Substitutions in a nanobody designed against a KilA domain-containing protein

The target is a KilA domain-containing protein: MNNLIVIEDTAIRQDSAGRYCLNDLHRAAGGEERHKPKYWYATQQTQELVQLLTEGGIPPSQENQPISVIRGGLEQGSYACKELVYSYAMWISAAFNLKVIRTFDAVQTASPMTELEMIALMATKAAEQQRQMNALQLQVSGVTQQIEEISTGAIPPGWQTVRNLVAESGLSDGKVRALISAFHVPSKKIPFNAPGGILTNATVAKEDDFMSALGEVRRTATRACRSKYWYHPRLGRFEMKELHD

The starting nanobody, numbered sequentially along its chain: QVQLVESGGGSVQAGGSLRLSCAASGQTSSIFELGWFRQAPGKEREGVAALIVAVKHKYYADSVKGRFTVSLDNAKNTVYLQMNSLKPEDTALYYCAADDLNSPGDGFDIADYYWGQGTQVTVSA

Structure prediction before any mutation:
């Protein structure tokens, strides 16, 4: 386990090879846009220093590289050897560089009791990170619930599915749809989850407008003696459920 | 905006080689990092190889060290992935990814990356 480094109340993360997180150093220095590590990487002086450190490794290997990058996850960022840390800190300011140097010197003289204090500090920081992750998980759950609500296709107030209009009217599906079309009842399709999780669309129509049109049809439709079939000029022949209640 | 187009995927027998290409277009002069990710079926997308352009620093996942080489042709704005000694475990959809200096993050945050469409690599036993 590497020694804990804290600068301006910011813990500076280390990778398995002991390189230091530049993104944490950026936050410790105040987090100004102009001081982001990506701008420091773009300078000629940094290019020269990285080349010298890469060529100067006594067994050259990936473990000896002056830079390591973690992409994605909670530990994402670039991690740099101490020499690059000093270069980055000085690029920010001489005052920040001096704080970094003194912090590194102080850690080298820490007692065993300071190690226990470091463990407690790391536990506190891990708990803070867990709370941040839990908050993010709640945000993801909320977005997932919003997506699920859209997918289930809630029926707008004042509207009704064609299936329910069939049940309420006693007309066939085809005749309900014909009534909607012939009387220009407002209708639209909404998302609907079929059994088995397949997303489909259901047709809904404005219920009040549909019932008005149905009432006109019932008032003006005709039927042959004792036939269960009725006729309307715009609907043709149909069966009709008797309304009692 | 940066657009990335991968090519060079295909099928190969174990022990074979492939070379992937990723051509960058658009505002390429500000590209800060350029490299490769892969995603096998049922697995999370993982970093494979990349370079930090200005400092020419290359880095690789442990699973590909010594077998894969990333390189950049600045004249063509094209990053390459030379894949040697391929194994069936290398079968995946390979994505080109880029970050630039104008993105809002600190760098190395995959949420800020530009992504290509991916190219399939299949390694048979």

All structures and binding outcomes here are computed predictions, and none comes from an experiment.

What happens with L101->W/D106->Q, both in the nanobody's CDR3? The modelled interaction gets much weaker, and the mutant cannot be placed reliably on the target. L101 lay against the target's helical K38, Y39 and A42, while D106 only grazed the surface nearby. Tryptophan may fit poorly, or the lost negative charge may matter, but the pair cannot tell us which.

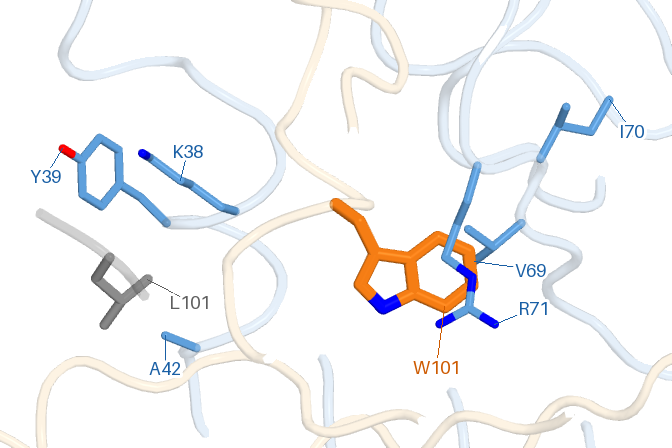
L101->W laid onto the earlier pose near target K38, Y39 and A42, with the old side chain gray, the new one orange and target residues blue. In every panel, a dashed line is a polar contact in that particular model; the description keeps to bonds found in a majority of the models.

What does F32->M do in CDR1? It brings a large predicted loss and leaves the binding mode uncertain. F32 rested against target K38 and Y41. Methionine is also hydrophobic, so this spot probably needs the flat, rigid shape of a ring as well.

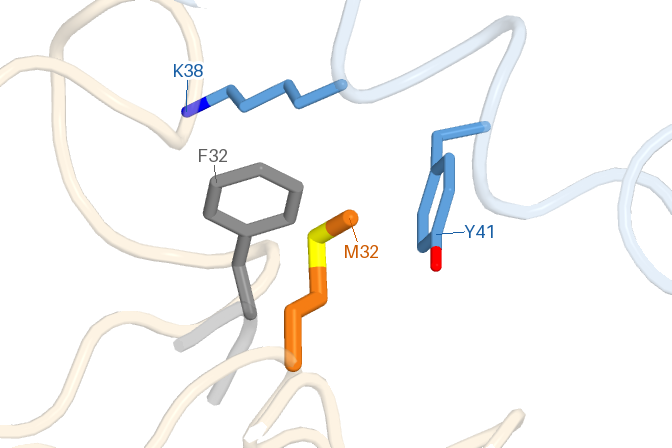
F32->M with target K38 and Y41.

How does CDR3 take L101->E/I110->D? The mutant is far inferior by the score, with no dependable placement. L101 covered the target helix and I110 leaned on target R71. Acids might seem natural partners for K38 and R71, but losing nonpolar contact and burying charge probably cost more. Either substitution could be responsible.

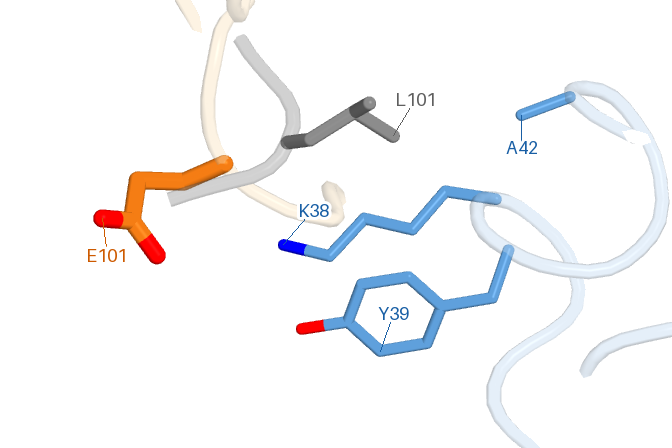
L101->E laid onto the earlier pose, with target K38, Y39 and A42.

What about D109->S, also in CDR3? It is predicted to be harmless but no improvement, so it is not kept. D109 made a hydrogen bond to target Q76, which the shorter serine hardly reaches. That bond apparently contributes little.

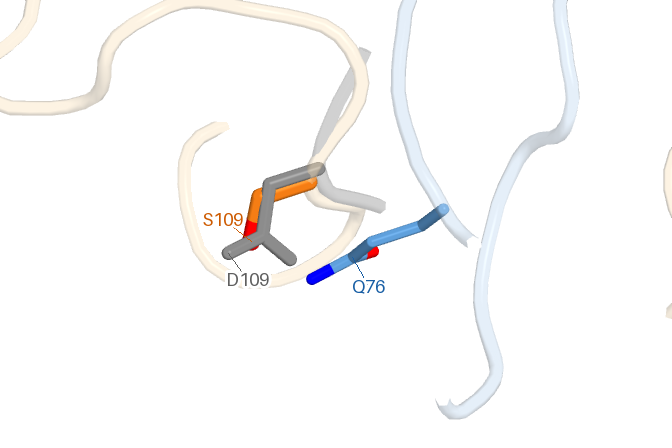
D109->S with target Q76.

How does K58->R fare in CDR2? The modelled interaction is essentially unchanged, and the parent sequence stays. Neither side chain makes lasting contact with the target, and both are positively charged.

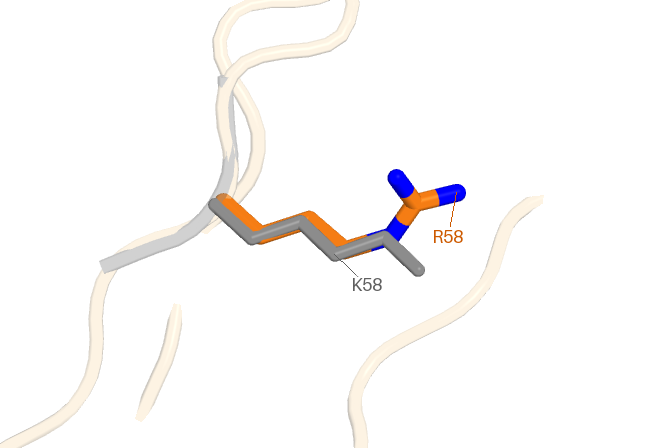
K58->R, with no target residue close enough to be drawn.

Staying in CDR2, what comes of I52->D? It is predicted to be very harmful, and no trustworthy complex emerges. I52 sat against the ring of target Y41. Aspartate gives up water reluctantly, which likely makes it a poor neighbor for this aromatic surface.

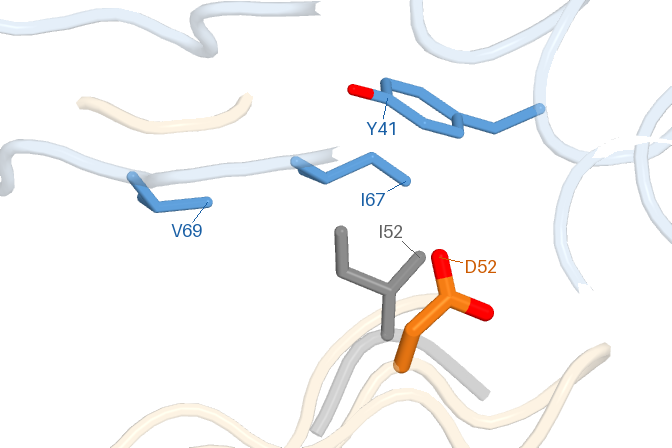
I52->D laid onto the earlier pose, with target Y41, I67 and V69.

What do we get from D99->E/L101->Y in CDR3? We get a predicted gain, and this mutant becomes the parent sequence. Y101 covers target K38, Y39 and A42 as leucine did, with its backbone hydrogen bond going to K38 instead of Y39. Position 99 makes no persistent contact before or after. Tyrosine may cover the helix better, but neither substitution is tested alone, so the credit belongs to the pair.

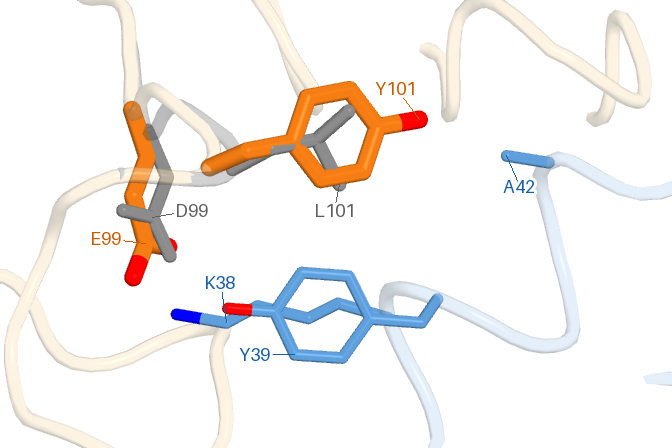
D99->E/L101->Y with target K38, Y39 and A42.

What does the isomeric swap I110->L do in CDR3? The modelled interaction gets stronger, and L110 is carried forward. In the parent sequence, I110 only brushes target R71, whereas leucine settles against R71 and G72. The nanobody's F108 also leaves target Y41, meets R71 and G77, and forms a backbone hydrogen bond with G72. Moving the branch point one carbon outward seems to help CDR3 fit this target loop.

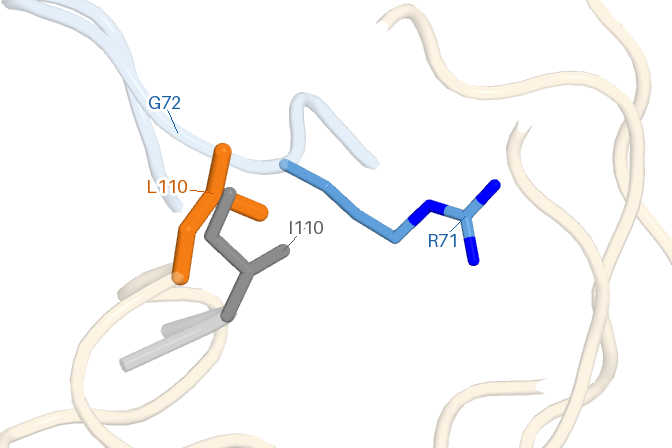
I110->L with target R71 and G72.

And Y113->W, further along CDR3? It is predicted to be helpful and joins the parent sequence. Both rings lie against target R71, and the broader indole plausibly offers arginine a better cation–π partner. Other contacts shift too. Nanobody Y59 gains a hydrogen bond to R71, E99 a salt bridge to K38, and A54 a contact with Q47. Meanwhile V55 leaves target T46, and the backbone bonds from Y101 to K38 and from F108 to G72 disappear. The benefit may therefore be spread across the interface.

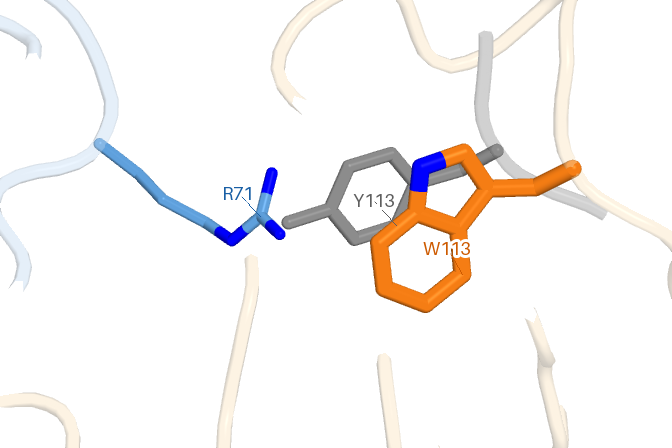
Y113->W with target R71.

Where does D106->N in CDR3 leave us? The modelled interaction gets weaker, so aspartate stays. Either residue only skims target N23 and K36, though the mutant loses the contact of nanobody H57 with Q65 and the backbone bond of Y101 to Y39. The direct contacts explain little. A negative charge may be useful near the target's lysines, which would also fit the earlier mutant carrying D106->Q.

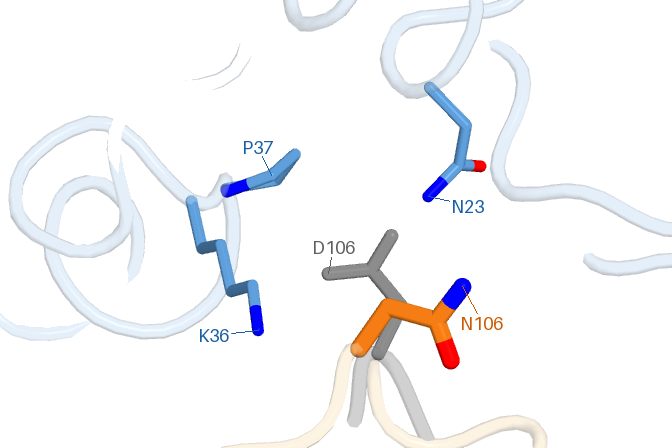
D106->N with target N23, K36 and P37.

What is the effect of H57->Y in CDR2? The mutant is about level by the score and is not adopted. H57 touches target Q65 and I67 and hydrogen-bonds to the I67 backbone. Tyrosine gives up Q65, lies along the strand from I67 to V69, and bonds to the backbone of both I67 and V69. Either polar ring appears to serve, and the added contacts bring no predicted advantage.

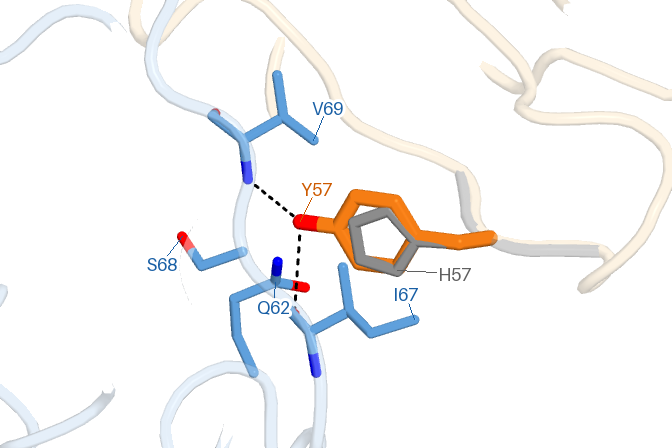
H57->Y with target I67, S68 and V69, the old binder laid onto the new pose.

What follows from Y59->F, which removes a hydroxyl in CDR2? The result is a large predicted loss. Y59 rests on target V69 and hydrogen-bonds to R71. Phenylalanine keeps V69 and adds I67 but cannot make that bond, and nanobody F108 slips from V69 and R71 toward N23. The hydroxyl seems to help organize this region in the current parent sequence.

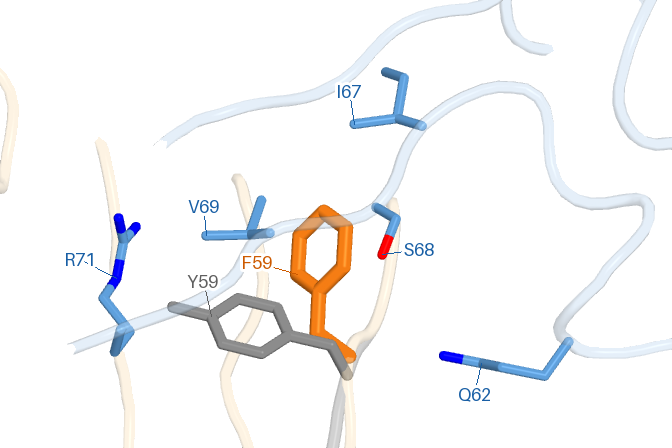
Y59->F with target I67, V69 and R71.

How do S103->K/F108->Q behave in CDR3? Together they are predicted to be harmful. Position 103 keeps its backbone bond to target K38. F108 spanned target V69, R71, Q76 and G77, but glutamine holds only Q76 and picks up N23. Hydrogen bonds from nanobody Y59 and G107 to R71 also vanish. Ring loss is a plausible cause, although the added lysine could contribute.

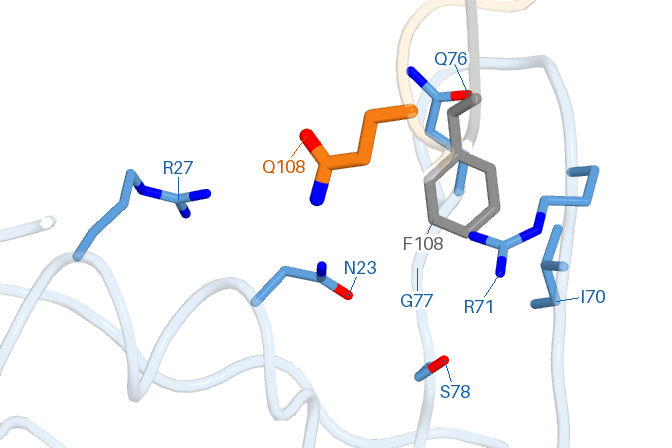
F108->Q with target N23, R71, Q76 and G77.

What about F108->L on its own? It is inferior by the score, and phenylalanine remains. Leucine takes up the same N23 and Q76 contacts as glutamine did. The Y59 and G107 bonds to target R71 go again, as does the E99 salt bridge to K38. Since polar and nonpolar replacements behave alike, the ring's size and shape probably matter.

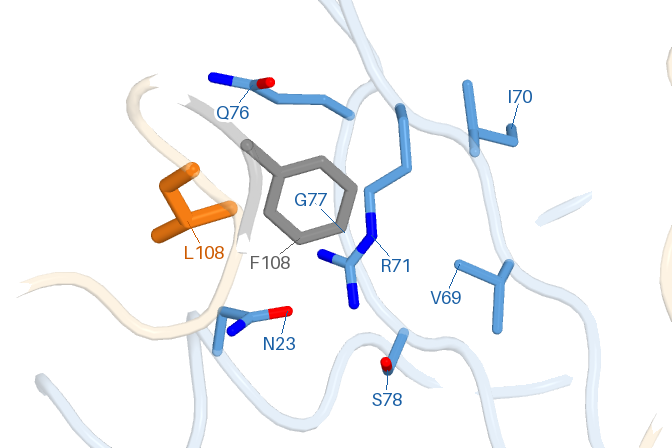
F108->L with target N23, V69, R71 and Q76.

What happens when Y59->V in CDR2 is combined with D100->S in CDR3? The modelled interaction weakens sharply. Valine scarcely reaches target V69 and makes no bond to R71, while position 100 stays at the fringe of K38. Given the result for Y59->F, losing tyrosine is the likelier cause, but D100->S is not cleared.

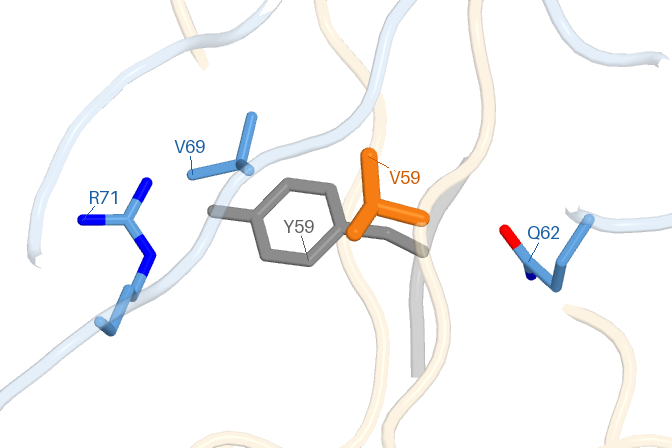
Y59->V with target Q62, V69 and R71.

And how does CDR3 respond to S103->L/G107->Y? This pair is far inferior by the score and is set aside. L103 retains the backbone bond to target K38. Y107 presses against target V69 and R71, replacing glycine's backbone bond to R71, and neighboring CDR3 bonds to K36 and K38 rearrange. The loop may need glycine's small size and flexibility, though the two substitutions cannot be separated.

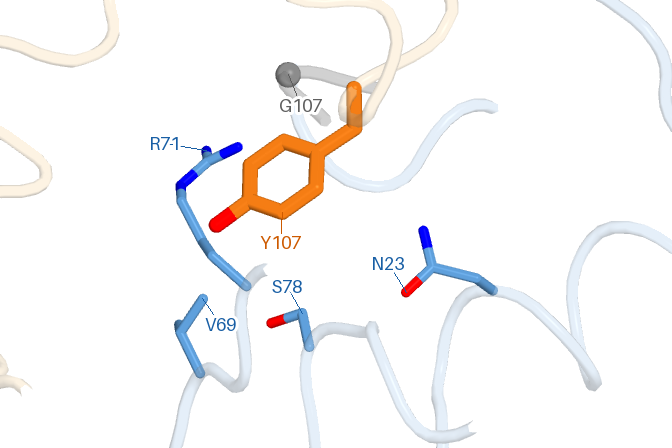
G107->Y with target N23, V69, R71 and S78.

The best design carries D99->E/L101->Y/I110->L/Y113->W, has a confidently modelled interface, and is predicted to bind far better than the start: QVQLVESGGGSVQAGGSLRLSCAASGQTSSIFELGWFRQAPGKEREGVAALIVAVKHKYYADSVKGRFTVSLDNAKNTVYLQMNSLKPEDTALYYCAAEDYNSPGDGFDLADWYWGQGTQVTVSA

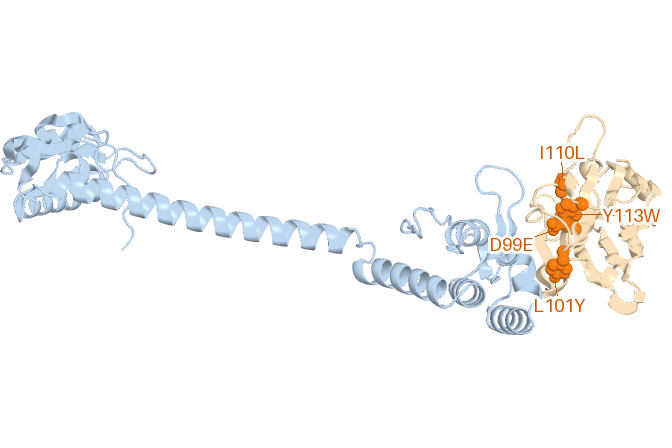
The whole final complex, with the target pale blue, the nanobody pale orange and the side chains that differ from the start as orange spheres.

So what does this target want from a binder? Along its helix from K38 to A42, the predictions favor a ring at nanobody position 32, a hydrophobic side chain at 52, and Y101 together with E99, whose acid pairs with K38. The backbone at 103 to 105 supplies hydrogen bonds to target K36 and K38, and an acid is preferred at 106. At the target strand around I67, either histidine or tyrosine suits position 57.

Around target V69 and R71, the predictions favor tyrosine with its hydroxyl at 59, phenylalanine at 108 and tryptophan at 113, alongside the untested salt bridge from E33. Leucine is preferred at 110, although it is not among the final model's main contacts. Positions 58 and 109 tolerate the modest changes tried. The predictions argue against putting acids in place of hydrophobic contacts, trading the rings at 32 or 108 for aliphatic chains, removing the hydroxyl at 59 and, less certainly, adding bulk at 103 and 107.